Replacements in a minibinder against a TipAS antibiotic-recognition domain

The starting design was a helical minibinder of 63 residues, set against a TipAS antibiotic-recognition domain-containing protein from the Terrabacteria group. All structures and binding outcomes described here were computed, not measured.

Target: MVQAQTAQRPVHPPHCEIGGRMGKKSAATKTRRLVEDNERSYGSEARARWGDDAVDASNRLLLGLSESEFERFQALGTQINTELEAAVQRGLDPVGETGKRICGLHREWLGYTWSFYTPEAHRGLAEMYVADERFTAYYDGAVTGCAALLHDAICAWAK

Starting design: MKNLTKEEKVAILASLKYSGMSEPLEEILKEEFGFSDEEVEKAFENGEIFYNIFFSYFEEKLK

Folding the sequences together gives this model.
Amino acid sequence: MVQAQTAQRPVHPPHCEIGGRMGKKSAATKTRRLVEDNERSYGSEARARWGDDAVDASNRLLLGLSESEFERFQALGTQINTELEAAVQRGLDPVGETGKRICGLHREWLGYTWSFYTPEAHRGLAEMYVADERFTAYYDGAVTGCAALLHDAICAWAK
Amino acid sequence: MKNLTKEEKVAILASLKYSGMSEPLEEILKEEFGFSDEEVEKAFENGEIFYNIFFSYFEEKLK
Repeated sequence: MVQAQTAQRPVHPPHCEIGGRMGKKSAATKTRRLVEDNERSYGSEARARWGDDAVDASNRLLLGLSESEFERFQALGTQINTELEAAVQRGLDPVGETGKRICGLHREWLGYTWSFYTPEAHRGLAEMYVADERFTAYYDGAVTGCAALLHDAICAWAK
Repeated sequence: MKNLTKEEKVAILASLKYSGMSEPLEEILKEEFGFSDEEVEKAFENGEIFYNIFFSYFEEKLK
């Protein structure tokens, strides 16, 4: 049961083809330059923009959990995935009572890493789940459609 | 979608790092930024590297 959920999903999406067949070194060089440009552009500016305290706030919250609190945090994440899978398989409506329950569980789960809550941030996170297929695949591991269902539940019920 | 505050973006990225989603984040570093395994480990251990890269990446995605 549990092993089927963790073992069978693609770990990686197909690698992006950047270079041609004769340009392997050129593709690697372009990728490295993109990383170097991003680091130069954001390295010192990120510290000035974000501040150390703001960046570390969630890390401090999570690292302060007892072992039993951390286990509950992980168990809640698993429960959310299990309920999403069941809801997708049964064709349940994310604007109905099941979606309201799932959104509430997800908000509670976020409380272990968020020091504050806004519905705008909750919806923003939901957008990321469907905007990048690597995050979509996290929720869609066993049953396709879980990330979309979660997104729609959050959009309907985050308040 | 409305623009998020700095604090909201930090909360989102921190939750991704520690919520069991390290594998998607590693895939992004390797596929979009060309990181080696060693560079991925350094990014996860250094919050300034981690947040700087992913703020840039997700600012573009969330525009």

The binder's first helix lay along target Trp114, Phe116 and Leu125. Its second helix covered target Arg134, Phe135 and Tyr138, and its fourth reached target Trp50, Met128 and Asp132. Each new design was made from the best so far, called the reference, and compared with it. Replaced residues always belong to the binder and their contact partners to the target.

1. M21F/P24I. Met21 sat among target Tyr129, Phe135 and Tyr138, while Pro24 rested on Arg134 and Phe135. The pair was predicted to boost binding and became the reference. In a shifted pose, Phe21 met Phe135, Tyr138 and Tyr139, and Ile24 kept the proline's partners. A phenyl ring plausibly suits this aromatic cluster, although either replacement could have contributed.

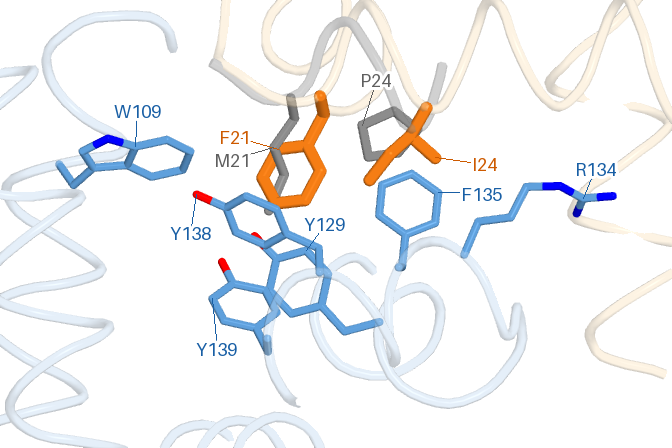
M21F/P24I near target Tyr129, Arg134, Phe135, Tyr138 and Tyr139, with old side chains gray, new ones orange and target residues blue. Here and below, any dashes link polar atoms that lie close in one sampled model; the text follows the consensus of the predictions, so the two can differ.

2. E48D/I49K. Glu48 touched target Ala46, and Ile49 only grazed Val35 and Glu39. Predicted binding was essentially unchanged, so the reference stayed. Asp48 lay against Trp50 and Lys49 formed a salt bridge with Glu39, an ion pair that may have barely repaid the cost of shedding water.

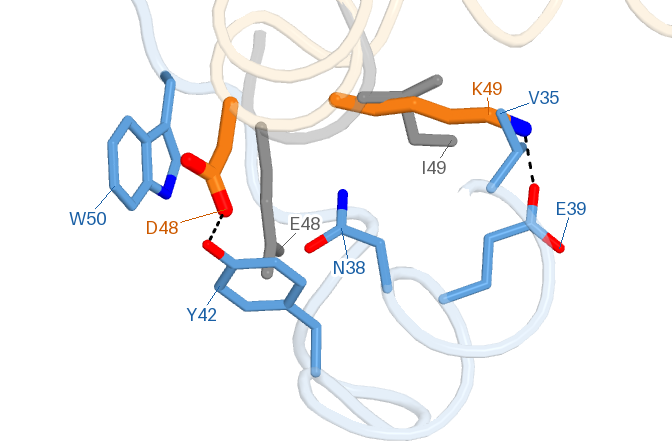
E48D/I49K with target Val35, Glu39 and Trp50.

3. F21W/Y57L. Phe21 occupied the aromatic cluster, and Tyr57 hydrogen-bonded to target Asp132 and Arg134. This design was expected to be a much weaker binder and was dropped. Trp21 still reached Tyr129, Phe135 and Tyr138, but Leu57 had no lasting partner. Leucine cannot supply tyrosine's hydrogen bonds, and the larger ring at 21 may also have displaced the binder.

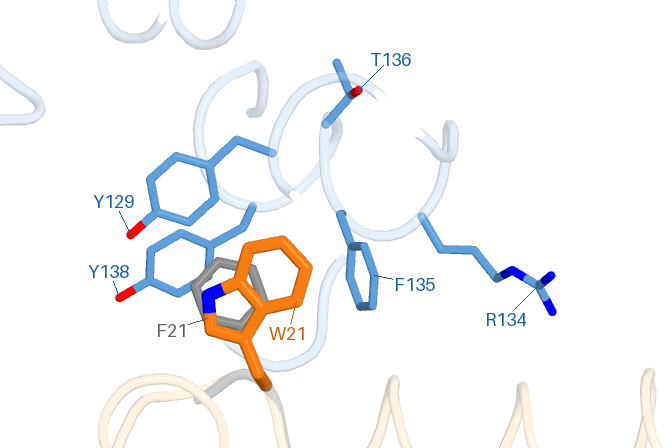
F21W with target Tyr129, Phe135 and Tyr138.

4. E39R/E48L. Glu39 had no consistent contact, and Glu48 lay against target Ala46. The predicted effect was negative, and neither replacement was kept. The pose moved, Arg39 found no partner, and Leu48 merely brushed Ala46 and Trp50. These contacts explain little, though removing two acids made the binder appreciably less negative.

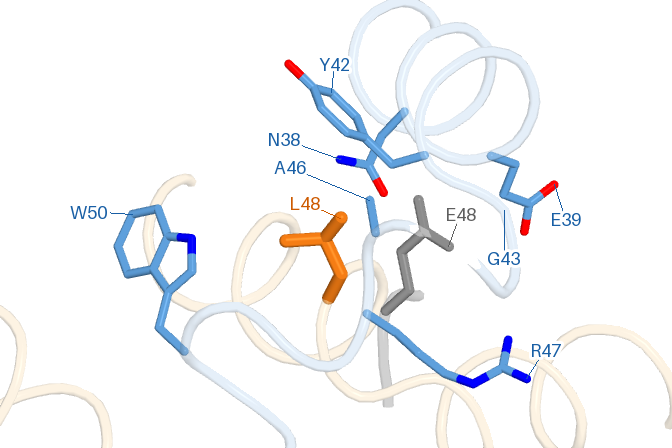
E48L with target Ala46 and Trp50.

5. L4N/F33D. Leu4 leaned on target Glu120, while Phe33 touched Thr31 and made a backbone hydrogen bond to Arg32. The replacements were predicted to impair binding and were discarded. Asn4 hydrogen-bonded to the Glu120 backbone, but Asp33 lost touch with the target. Trading two hydrophobic side chains for polar ones probably cost packing, perhaps within the binder too.

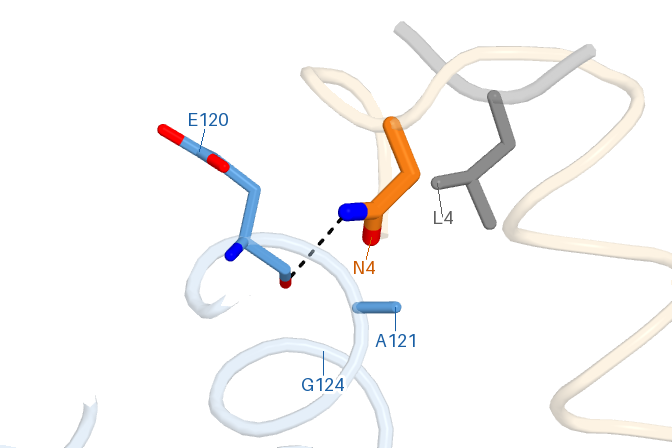
L4N with target Glu120, Ala121 and Gly124.

6. K6Y/E8H. Lys6 lay on target Trp50 and hydrogen-bonded to the Arg49 backbone. Glu8 nestled against Phe116, Thr118 and Ala121, hydrogen-bonding to Thr118 despite the like charge of nearby Glu120. The pair was predicted to diminish binding sharply, and the reference stood. Tyr6 made no stable contact, and His8 retained the packing without the hydrogen bond. Losing both polar attachments may have loosened the first helix.

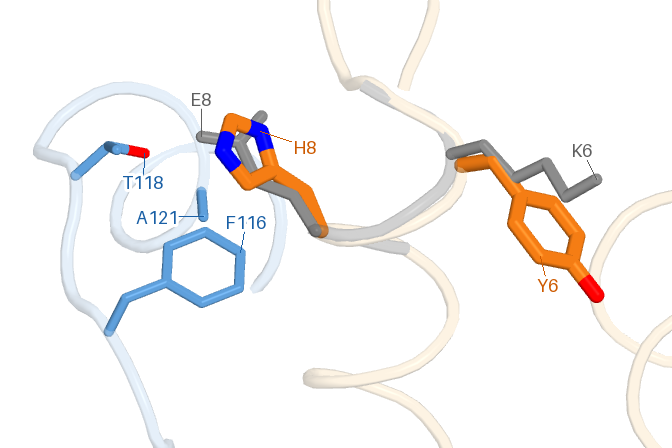
K6Y/E8H with target Phe116, Thr118 and Ala121.

7. I24M/Y57K. Ile24 covered target Arg134 and Phe135, and Tyr57 bonded to Asp132 and Arg134. The predicted effect was strongly negative, so the design was set aside. Met24 touched only Arg134, and Lys57 engaged nothing steadily. As in design 3, losing the tyrosine was a likely cause, since even a positive charge did not recover the link to Asp132.

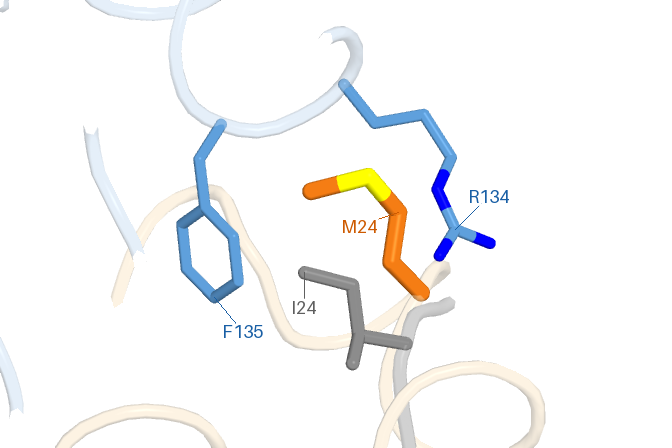
I24M with target Arg134 and Phe135.

8. E31Y/Y57N. Glu31 formed a salt bridge with target Arg134, which Tyr57 also held along with Asp132. The design was expected to be a weaker binder and was not retained. Neither new side chain settled on the target. Asparagine can hydrogen-bond but probably lacked tyrosine's reach, and the lost salt bridge may have added to the cost.

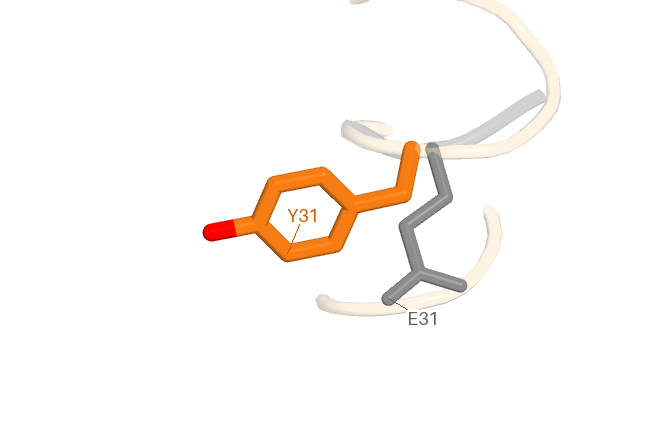
E31Y, with no target residue close enough to be drawn.

9. E8H/E32R. Glu8 hydrogen-bonded to target Thr118, and Glu32 paired with Lys24 and Arg134. Together the replacements were predicted to impair binding severely, leaving the reference in place. His8 again kept its neighbours but lost the hydrogen bond, while Arg32 made no lasting contact. Reversing the charge beside two basic target residues probably turned attraction into repulsion.

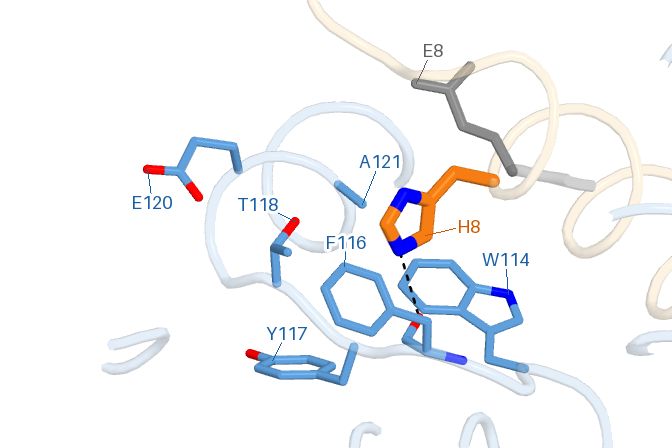
E8H with target Phe116, Thr118, Glu120 and Ala121.

10. S36D/F55I. Ser36, in a loop, had no regular partner, and Phe55 rested on target Trp50. This design was predicted to improve binding and became the reference. The pose shifted, yet Asp36 remained free of the target and Ile55 still touched Trp50. The contacts offer no clear explanation.

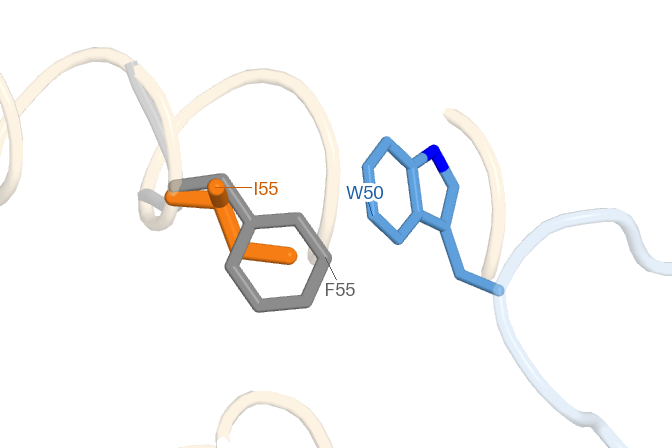
F55I with target Trp50.

11. A11Y/E45D. Ala11 sat against target Phe116, while Glu45 had no persistent contact. The predicted effect was negative, and the design was dropped. Tyr11 added contact with Ala54 and a hydrogen bond to Ser115, and Asp45 grazed Asp37. However, the binder moved and its Ser15 lost a hydrogen bond to target Thr113, suggesting that the bulky ring disturbed a close fit.

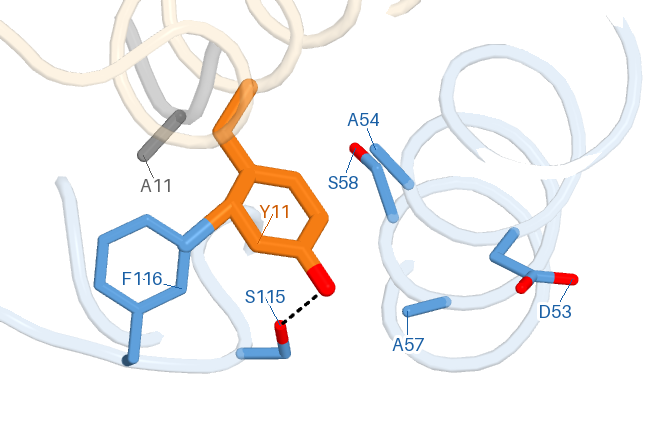
A11Y with target Ala54, Ser115 and Phe116.

12. K6R/Y51R. Lys6 contacted target Trp50 and the Arg49 backbone, and Tyr51 lay across Trp50 and Val55. These replacements were predicted to diminish binding and were not kept. Neither arginine found a stable partner. Putting a charge in place of a ring on that hydrophobic patch was plausibly costly, though the change at 6 may also have mattered.

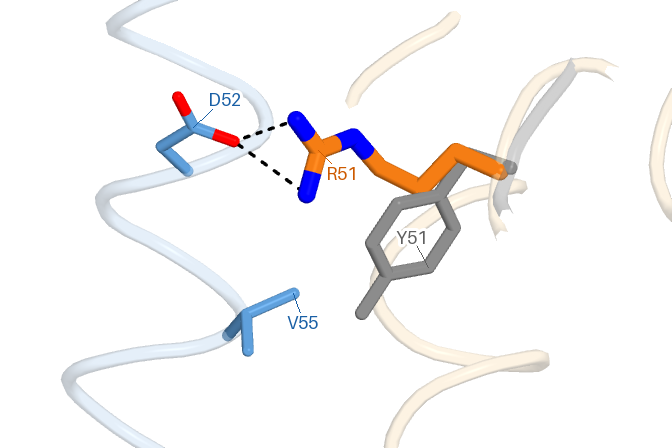
Y51R with target Asp52 and Val55.

13. I24P/E48N. Ile24 now touched target Arg134, Phe135 and Tyr138, whereas Glu48 had no steady partner. The predicted effect was neutral, and the reference remained. Pro24 gave up Tyr138, while Asn48 met Arg49 and hydrogen-bonded to Trp50. The tolerance for proline hints that Phe21 mattered more in design 1, unless Asn48 offset a loss here.

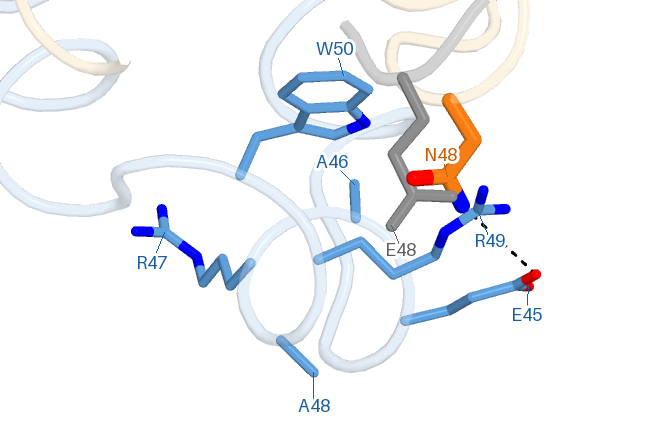
I24P/E48N, showing Asn48 with target Arg49 and Trp50.

14. V10I/Y18F. Val10 touched target Trp50 and Ala54, and Tyr18 lay against Asn59. The design was expected to be a stronger binder and took over as the reference. In a rearranged interface, Ile10 met Thr31, Arg32, Val35 and Glu36, and Phe18 settled among Leu34, Ser41, Leu62 and Leu63. Binder Glu7 also gained a salt bridge to target Arg32. Removing the hydroxyl may have let the ring enter a leucine-rich pocket, although the two replacements were not tested separately.

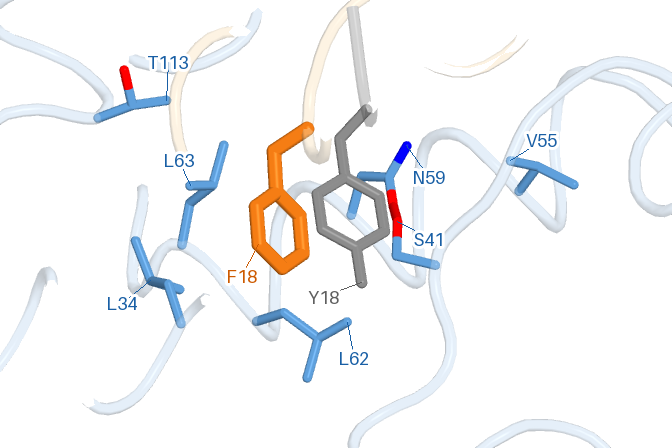
Y18F with target Leu34, Ser41, Asn59, Leu62 and Leu63.

15. I24Q/E26Y. Ile24 lay over target Arg134, Phe135 and Tyr138, and Glu26 hydrogen-bonded to Gly43 and Ser44. The pair was predicted to impair binding and was discarded. Gln24 lost Tyr138, and Tyr26 had no consistent contact. Since proline had also lost Tyr138 without evident harm, the likelier causes were glutamine's polarity or the missing Glu26 hydrogen bonds.

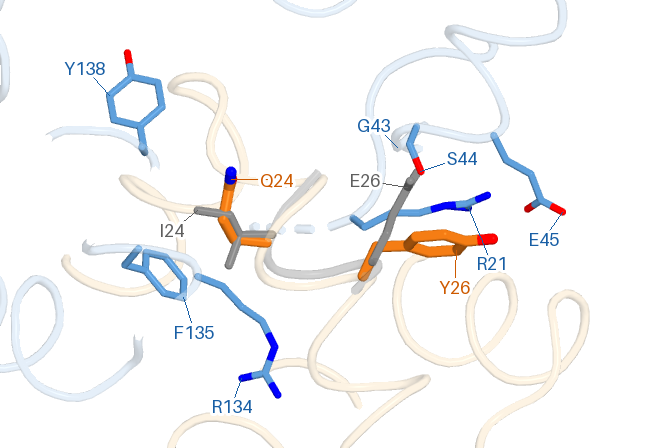
I24Q/E26Y with target Gly43, Ser44, Arg134, Phe135 and Tyr138.

16. I10Q/E23L. Ile10 rested on the target helix bearing Thr31 and Val35, while Glu23 touched Gly43 and Ser44 and paired with Arg47. Predicted binding hardly changed, and the reference was retained. Neither new residue held a contact, but binder Ile12 and Ser15 engaged target Trp114 as the pose shifted, perhaps compensating. This points tentatively to Phe18 as the more useful replacement in design 14.

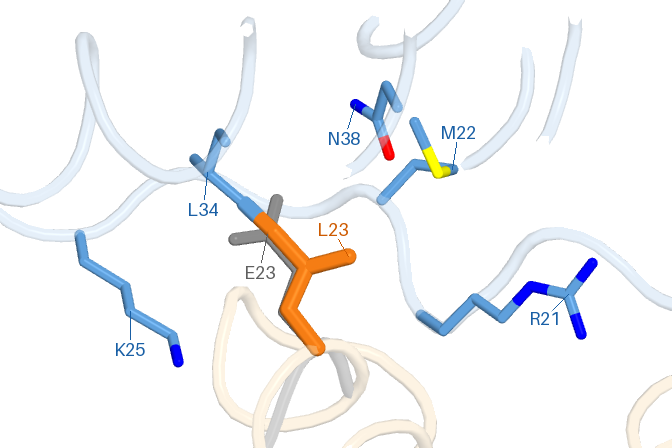
E23L with target Arg21, Met22, Lys25, Leu34 and Asn38.

17. I10T/K17L. Ile10 contacted target Thr31, Arg32, Val35 and Glu36, and Lys17 hydrogen-bonded to the backbone of Leu34 and Glu39. The predicted effect was negligible, so the reference stayed. Thr10 kept Thr31 and Val35, while Leu17 lay against Leu34 and made a backbone hydrogen bond to Arg40. New hydrophobic contact may have balanced the lost interactions.

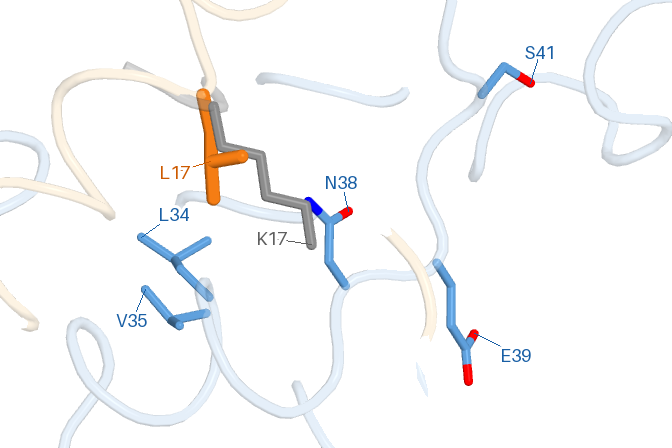
K17L with target Leu34, Val35 and Glu39.

Design 14 was the best overall, carrying V10I/Y18F/M21F/P24I/S36D/F55I. It was predicted to bind far better than the starting design, with a confidently modelled interface.

Final design: MKNLTKEEKIAILASLKFSGFSEILEEILKEEFGFDDEEVEKAFENGEIFYNIFISYFEEKLK

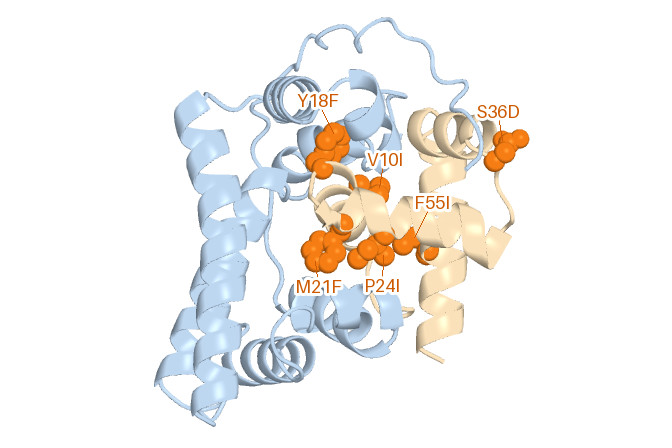
The whole final complex, with the target pale blue, the binder pale orange and side chains that differ from the start as orange spheres.

The predictions favor a binder with two phenylalanine anchors: position 18 beside target Leu34, Leu62 and Leu63, and position 21 among Trp109, Tyr129, Phe135, Tyr138 and Tyr139. Between them and the chain ends, binder Ile12, Leu16 and Phe58 covered the hydrophobic surface of target Leu125, Met128 and Phe135. A small residue suited position 11 against target Trp114 and Phe116, and a nonpolar one suited position 24.

Around this core, the predictions favor Tyr57 bonded to target Asp132 and Arg134, acids at 31 and 32 facing Arg134, Glu8 at target Thr118, and Glu26 at target Gly43 and Ser44. Positions 10, 17, 23 and 49 appeared more tolerant. The changes to avoid are removing Tyr57, placing histidine at 8 or a positive charge at 32, adding bulk at 11, and swapping hydrophobic residues at 33 or 51 for charged ones. Because every design changed two residues, these preferences remain inferences, best supported at 8 and 57, where predicted losses recurred with different accompanying replacements.